# Antibody Fv substitutions against a DUF488 family protein

Target, a DUF488 family protein: MPTTPAPAPDVRVRRVYEPPSPGDGTRVLVDRLWPRGLAKADAHIDVWPKALCPSTELRHWFHGPGQGDYEEFRRRYEAELAAPEAAEALDHLRTLAETGPLTLLTATRHPETSHTTVLREELTG

Starting Fv: VH: QVQLQQSGPRLVRPSQTLSLTCAISGDSVNGKFRVWSWIRQSPSRGLEWLGRTYPLLPGKNDYAVSVKSRITVNPDTSRNQFTLQLNSVTPEDTALYYCARLLFGFFVPVKDPNAYWGQGTLVTVSS VL: QSALTQPASVSGSPGQSITISCTGTSSNIGNYFYQNWYQQHPDKAPKVLLYEVSERASGVSSRFSGSKSGNTASLTISGLQAEDQADYHCSSFASGSQVVFGGGTKLTVL

The predicted pose of the binder on its target:
């Protein structure tokens, strides 16, 4: 056990279309599709870990007809994040978060009811 | 443009340590989400990944199971390079050795999604 | 013995399409999205063509495409050209943070 509790990792969520801030640290795109209208040269995105993005099937279920409940989305997404590839990516991001801020970037208009909330909880828990 | 330039001995005696250096130009060894790797190639085994280092993720190096007890890969920020040390070599370690910046899933630089390889160094292990 | 199985050789005529397979297991291709394809001309270092199954590296022609089904990744080269004659290697991320390669495929353009 550590003798002094480690400070909580600084993990932020921002919309990808907001201008970069010096305090963003490592800028991580967590949407499966590249943001429309944003050139890669202008995006200031450090990494795009597609393994951490919700599957196409899960996204279609959640956003499709008979739109699914957010709590069931969270449960299914957490199961996807437990897969070996995603778990390894999360572990690497946790290690990076120990050395500086991470900013999760999404085009999603409502991050508070999105996959980014789940990811932030996984990285800070 | 990114270029990797290898240096090191071409002949190493059995039981000695094989040491190779990969100098980087056009990129930084500490660049975010860079993965610097060593790969070797022989007629009998084809391409064989040996290991990689993550310069901004200390303690996270990964090594091939076949060599993990004998291998070390280290970045050197001050010289903008990375190295391979393979201890206790045998003639079975004779191969063409490559350094590379590889594309490895999560670790893909978004602005330059490409891999770069050194020119190759044929290392013979014999007495 | 390679962890991933590729045909030793394939051939095609200029203008045709060919597909090179790369078969592994659930411990590599089946459970990971990280399959790369490399082209290697004689006496040259490998050059990446595709990463993450189907993403083309910078400057790679759209004639090269990739796909995956189950434990098998595939490289398709359409509009075959003489300069496509080379060795082709697949690789995959594997359990235990490993990287494994196929044995390579020699493509002959007839």
């Amino acid at each position: 056990m550590p003798t002094t509790p480690a400070p909580a990792p600084d993990v932020r969520v921002r919309r990808v279309y907001e201008p970069p801030s010096p305090g963003d640290g490592t800028r991580v795109l967590v949407d499966r599709l590249w943001p429309r209208g944003l050139a890669k040269a202008d995006a200031h995105i450090d990494v795009w870990p597609k393994a951490l993005c919700p599957s196409t099937e899960l996204r279609h279920w959640f956003h499709g007809p008979g739109q699914g409940d957010y709590e069931e989305f969270r449960r299914r997404y957490e199961a996807e994040l437990a897969a070996p590839e995603a778990a390894e990516a999360l572990d690497h991001l946790r290690t990076l978060a120990e050395t500086g801020p991470l900013t999760l970037l999404t085009a999603t208009r409502h991050p508070e009811t999105s996959h980014t909330t789940v990811l932030r909880e996984e990285l800070t828990g | 443009q990114v270029q990797l330039q290898q240096s090191g001995p071409r002949l190493v005696r059995p039981s000695q340590t094989l040491s190779l250096t990969c100098a980087i130009s056009g990129d930084s060894v500490n660049g975010k989400f860079r993965v610097w790797s060593w790969i070797r190639q022989s007629p009998s085994r084809g391409l064989e990944w040996l290991g990689r280092t993550y310069p901004l993720l200390p303690g996270k190096n990964d090594y091939a199971v076949s060599v993990k007890s004998r291998i070390t890969v280290n970045p050197d920020t001050s010289r903008n390079q990375f190295t391979l040390q393979l201890n206790s070599v045998t003639p079975e370690d004779t191969a063409l050795y490559y350094c590379a910046r590889l594309l490895f899933g999560f670790f893909v630089p978004v602005k330059d999604p490409n891999a770069y390889w050194g020119q190759g160094t044929l290392v013979t292990v014999s007495s | 013995q390679s962890a991933l199985t590729q045909p030793a050789s394939v051939s095609g005529s200029p203008g045709q399409s060919i597909t090179i397979s790369c078969t592994g297991t659930s411990s590599n291709i089946g459970n990971y999205f990280y399959q790369n394809w490399y082209q290697q001309h004689p006496d040259k270092a490998p050059k990446v063509l595709l990463y993450e199954v189907s993403e083309r590296a910078s400057g790679v022609s759209s004639r090269f495409s990739g796909s995956k089904s189950g434990n098998t990744a595939s490289l398709t080269i359409s509009g075959l050209q003489a300069e496509d004659q080379a060795d082709y290697h697949c690789s995959s991320f594997a359990s235990g943070s490993q990287v494994v390669f196929g044995g390579g495929t020699k493509l002959t353009v007839l």

Binder residues carry the prefix H: (heavy chain) or L: (light chain), and target residues have none. Numbering runs sequentially along each chain. All structures and effects here were computed, and none was measured.

The site combined a largely hydrophobic patch (Val47, Pro49, Ala89, His92, Leu93 and Leu96), where a loop met a helix, with charged neighbours, including Asp46, Lys50, Glu85 and Glu88. The heavy chain covered the patch and Asp46, while the light chain faced Lys50, Pro84 and the glutamates.

## Design 1: serine in place of H:Lys32

Serine replaced H:Lys32, a CDR-H1 residue that formed a salt bridge with Asp46. The substitution was predicted to impair binding relative to the starting Fv. The complex could not be modelled reliably, but a short, neutral side chain presumably gave up the charge pairing.

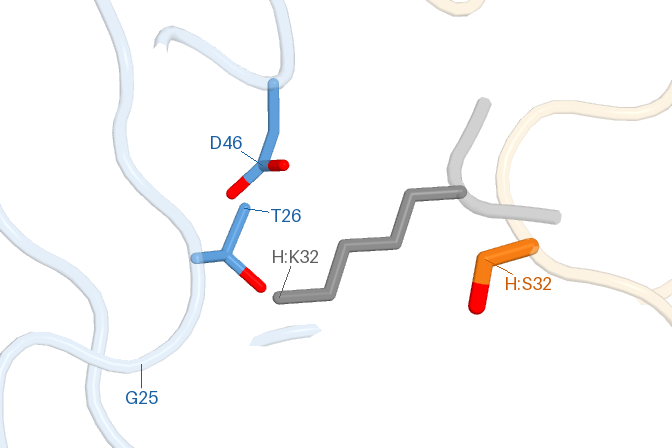
Serine (orange) in place of H:Lys32 (gray), with target residues Gly25, Thr26 and Asp46 in blue. The close-ups each come from a single predicted structure, whose polar contacts are dashed; the discussion ignores those that don't recur across predictions.

## Design 2: threonine in place of H:Lys32, histidine in place of H:Lys60

Threonine replaced the lysine paired with Asp46, and histidine replaced the CDR-H2 lysine paired with Asp91. Together they were predicted to be deleterious. No dependable binding geometry emerged. Lost attraction to the aspartates was a plausible cause, though the effect of histidine was not isolated.

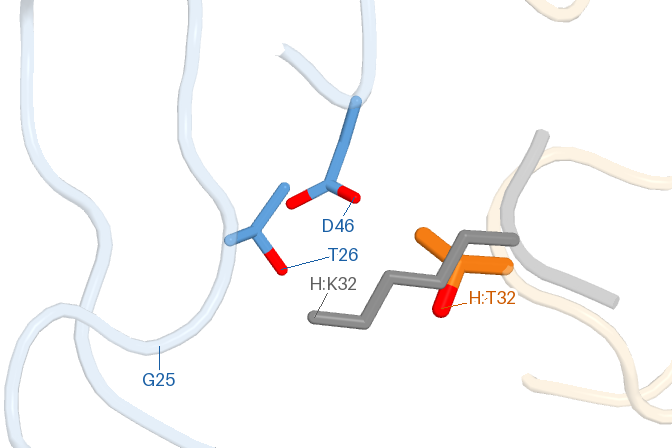
Threonine in place of H:Lys32, with Gly25, Thr26 and Asp46.

## Design 3: leucine in place of H:Lys32

The lysine facing Asp46 next became leucine. This too was predicted to impair binding, leaving the starting Fv as the current lead. Its contacts were uncertain. Since neither small polar residues nor a hydrophobic one could stand in for lysine, the positive charge probably mattered.

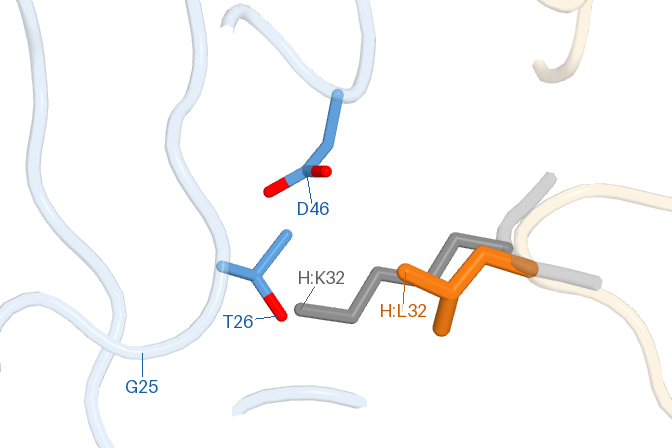
Leucine in place of H:Lys32, with Gly25, Thr26 and Asp46.

## Design 4: leucine in place of H:Phe33, tyrosine in place of L:Phe93

Leucine replaced H:Phe33, which lay against Thr26, Asp46, Val47 and Leu96, and tyrosine replaced L:Phe93 in CDR-L3, which only grazed Glu88. The pair was predicted to improve binding and became the current lead.

H:Leu33 kept the same partners, while L:Tyr93 packed against Glu88 and hydrogen-bonded to it. An unfavorable approach between H:Asp62 and Glu88 disappeared, as did the contact of H:Leu57 with His92. The added hydroxyl plausibly suited the carboxylate, but neither substitution was tested alone.

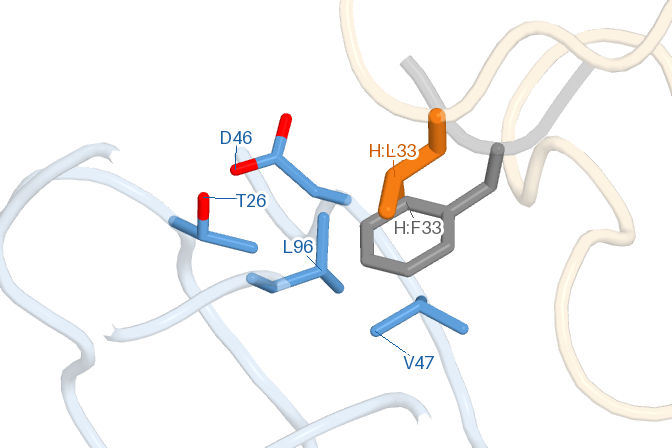
Leucine in place of H:Phe33, with Thr26, Asp46, Val47 and Leu96.

## Design 5: threonine in place of H:Lys60, asparagine in place of H:Pro109

In the current lead, H:Lys60 rested on Thr95, and H:Pro109 in CDR-H3 brushed Asp46. Changing them to threonine and asparagine was predicted to be deleterious. H:Thr60 scarcely reached Thr95, H:Asn109 had no consistent partner, and H:Leu33 lost Thr26. Either the shorter reach of threonine or a looser loop without proline could have been responsible.

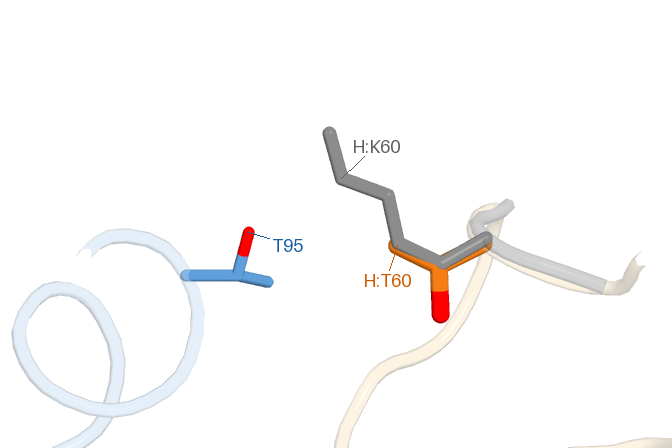
Threonine in place of H:Lys60, with Thr95.

## Design 6: tryptophan in place of H:Leu33

Tryptophan replaced the CDR-H1 leucine that sat among Thr26, Asp46, Val47 and Leu96. It was predicted to impair binding severely, and the Fv could not be placed with confidence. Both phenylalanine and leucine had fitted here, so the indole was probably too bulky.

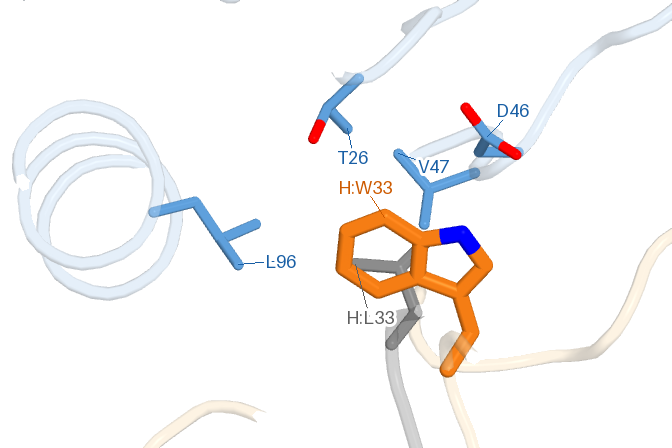
Tryptophan in place of H:Leu33, with Thr26, Asp46, Val47 and Leu96.

## Design 7: leucine in place of L:Phe33

L:Phe33 in CDR-L1 packed against Glu85 and made a backbone hydrogen bond to it. Leucine here was predicted to be neutral and was not kept. The backbone bond survived while the packing was lost, suggesting that the ring had contributed little.

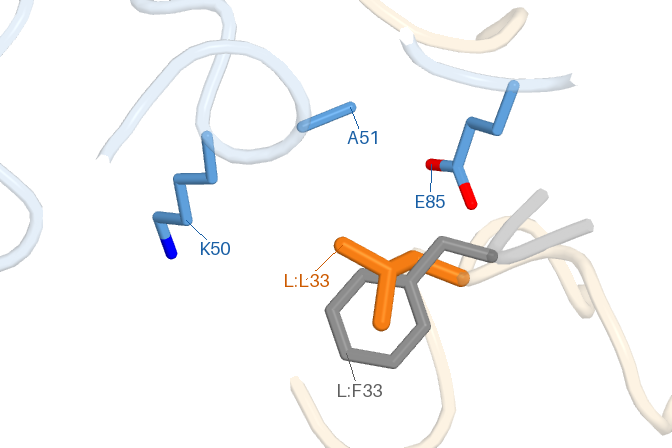
Leucine in place of L:Phe33, with Lys50, Ala51 and Glu85.

## Design 8: asparagine in place of L:Phe33

The same phenylalanine against Glu85 was changed to asparagine. This was predicted to improve binding greatly, and the design became the current lead.

L:Asn33 retained the backbone bond and added a side-chain hydrogen bond to Glu85. L:Asn31 gained contact with Pro84, while H:Leu33 lost Thr26. Because leucine had made little difference, the gain probably came from offering the carboxylate a polar partner rather than simply removing the ring.

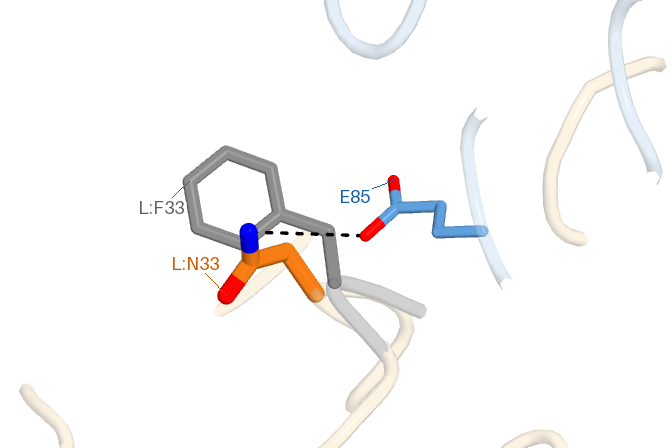
Asparagine in place of L:Phe33, with Glu85.

## Design 9: phenylalanine in place of H:Leu56

Phenylalanine replaced H:Leu56, a CDR-H2 residue in marginal contact with Thr99. The substitution was predicted to be beneficial and was carried forward.

H:Phe56 settled against Leu96, as did H:Phe107. In exchange, H:Leu33 lost Val47 and Leu96, and H:Leu57 lost Leu96. The aromatic rings may have covered this hydrophobic part of the helix better than the leucines had.

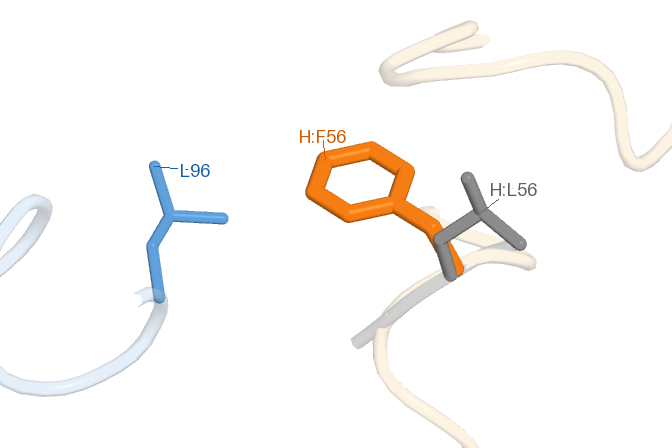
Phenylalanine in place of H:Leu56, with Leu96.

## Design 10: aspartate in place of H:Phe106

H:Phe106 in CDR-H3 nestled among Val47, Pro49, Ala89, His92 and Leu93. Aspartate in its place was predicted to impair binding.

H:Asp106 touched only Ala89 and His92, hydrogen-bonding to the latter. H:Leu33 and H:Leu57 regained the contacts lost in design 9, and H:Phe107 left Leu96. The new bond apparently could not compensate for putting a small, charged group on a nonpolar surface.

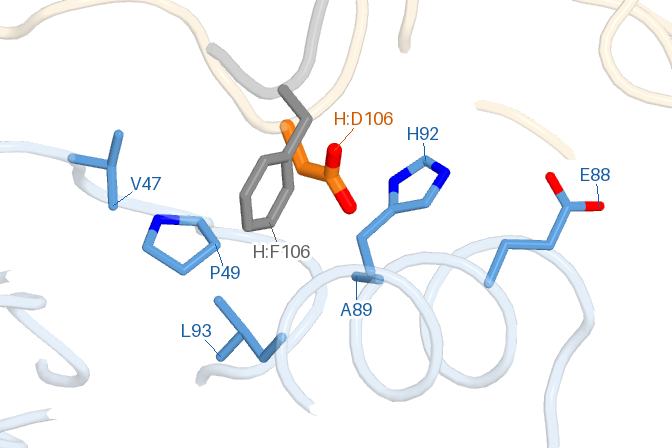
Aspartate in place of H:Phe106, with Val47, Pro49, Ala89, His92 and Leu93.

## Design 11: glutamate in place of L:Tyr32, phenylalanine in place of L:Tyr34

Glutamate replaced L:Tyr32, which spanned Pro84, Glu85 and Glu88 and hydrogen-bonded to Glu88. Phenylalanine replaced L:Tyr34, which leaned on Glu85. The combination was predicted to be strongly deleterious.

L:Glu32 still touched Glu85 but brought negative charge close to it and to Glu88, and L:Phe34 made no lasting contact. L:Asn31 lost Pro84 and L:Asn33 lost its backbone bond, although H:Val110 gained Lys40. Repulsion probably disturbed CDR-L1, but removing the hydroxyl of L:Tyr34 may also have contributed.

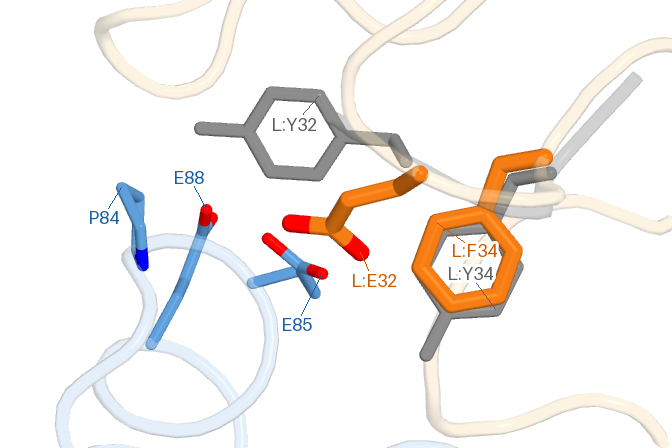
Glutamate in place of L:Tyr32 and phenylalanine in place of L:Tyr34, with Pro84, Glu85 and Glu88.

## Design 12: leucine in place of H:Phe107

Leucine replaced the CDR-H3 phenylalanine lying on His92 and Leu96. Predicted binding was essentially unchanged, and the current lead stood. H:Leu107 merely skimmed Val47, but H:Leu57 reached Leu96, H:Val110 reached Lys40, and L:Asn33 recovered a side-chain bond to Glu85 that the current lead lacked. These gains may have offset the lost packing.

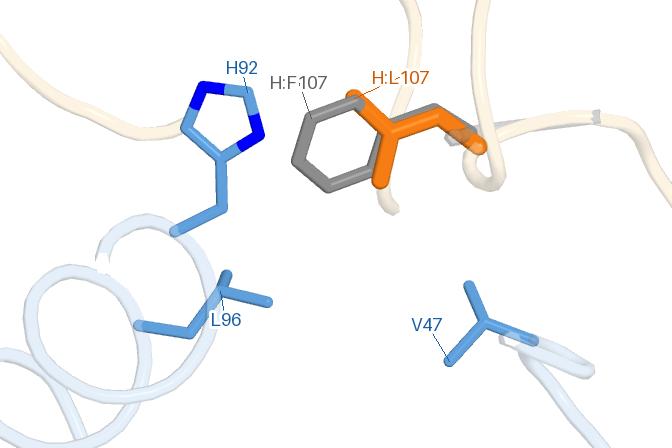
Leucine in place of H:Phe107, with Val47, His92 and Leu96.

## Design 13: threonine in place of H:Val108, asparagine in place of L:Tyr32

Threonine replaced H:Val108 in CDR-H3, which lightly touched Asp46, and asparagine replaced the tyrosine across Pro84, Glu85 and Glu88. The two were predicted to impair binding. H:Thr108 remained peripheral, while L:Asn32 kept only Glu85 and made no bond to Glu88. Loss of the tyrosine's reach seemed the likelier cause, though the substitutions were not separated.

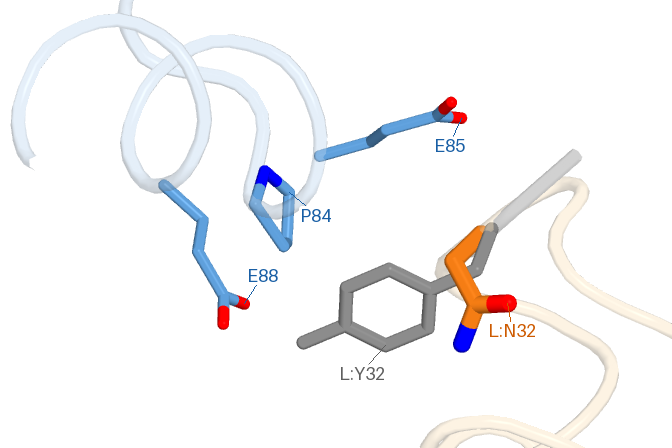
Asparagine in place of L:Tyr32, with Pro84, Glu85 and Glu88.

## Design 14: tyrosine in place of H:Phe106

Tyrosine added a hydroxyl to the ring seated among Val47, Pro49, Ala89, His92 and Leu93. This was predicted to be deleterious.

H:Tyr106 kept Ala89 and His92 and gained packing and a hydrogen bond with Glu88, but lost Val47, Pro49 and Leu93. Surrounding contacts shifted as they had with aspartate. The hydroxyl's need for a polar partner probably drew the ring away from the hydrophobic patch.

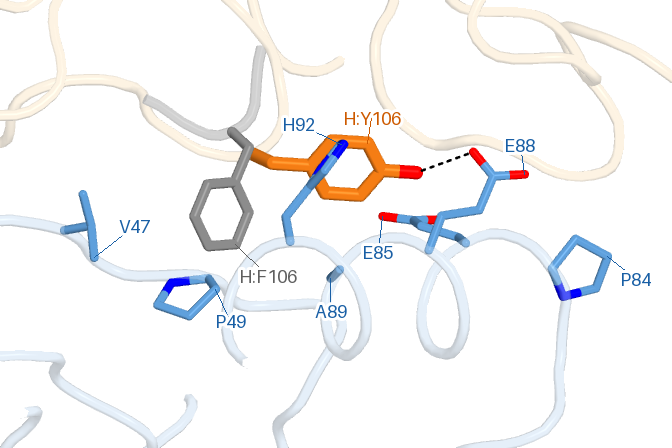
Tyrosine in place of H:Phe106, with Val47, Pro49, Glu88, Ala89 and His92.

## The final design

Design 9 was the best overall: VH: QVQLQQSGPRLVRPSQTLSLTCAISGDSVNGKLRVWSWIRQSPSRGLEWLGRTYPFLPGKNDYAVSVKSRITVNPDTSRNQFTLQLNSVTPEDTALYYCARLLFGFFVPVKDPNAYWGQGTLVTVSS VL: QSALTQPASVSGSPGQSITISCTGTSSNIGNYNYQNWYQQHPDKAPKVLLYEVSERASGVSSRFSGSKSGNTASLTISGLQAEDQADYHCSSYASGSQVVFGGGTKLTVL

It carried leucine in place of H:Phe33, phenylalanine in place of H:Leu56, asparagine in place of L:Phe33 and tyrosine in place of L:Phe93. Together these were predicted to improve binding greatly over the starting Fv, and the interface was modelled with confidence.

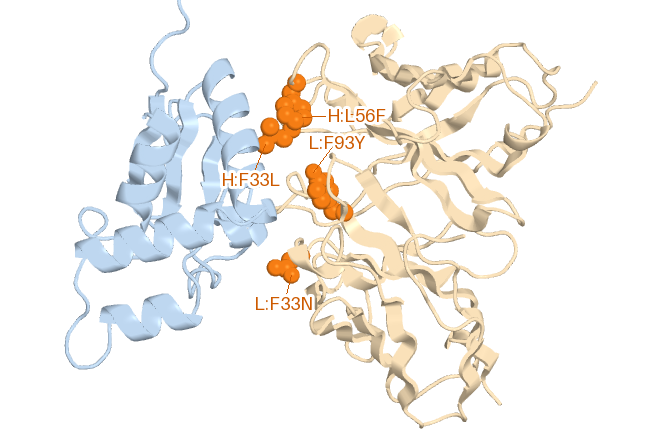
The final complex, with the target in pale blue, the binder in pale orange and the substituted side chains as orange spheres.

## What the target wanted from a binder

On the hydrophobic patch, the predictions favored nonpolar rings, with H:Phe106 at the centre and H:Phe56 on Leu96, while H:Phe107 could give way to leucine. Beside Asp46, they favored the positive charge of H:Lys32 and a moderately sized hydrophobic neighbour such as H:Leu33. Along the acidic part of the helix, they favored neutral hydrogen-bond donors: L:Asn33 at Glu85 and, on the less certain evidence of paired substitutions, L:Tyr32 and L:Tyr93 at Glu88.

The predictions argued against removing the charge of H:Lys32, crowding the H:Leu33 position with tryptophan and, probably, placing an acid near Glu85 and Glu88. They also disfavored polar replacements for H:Phe106, even those that gained a hydrogen bond.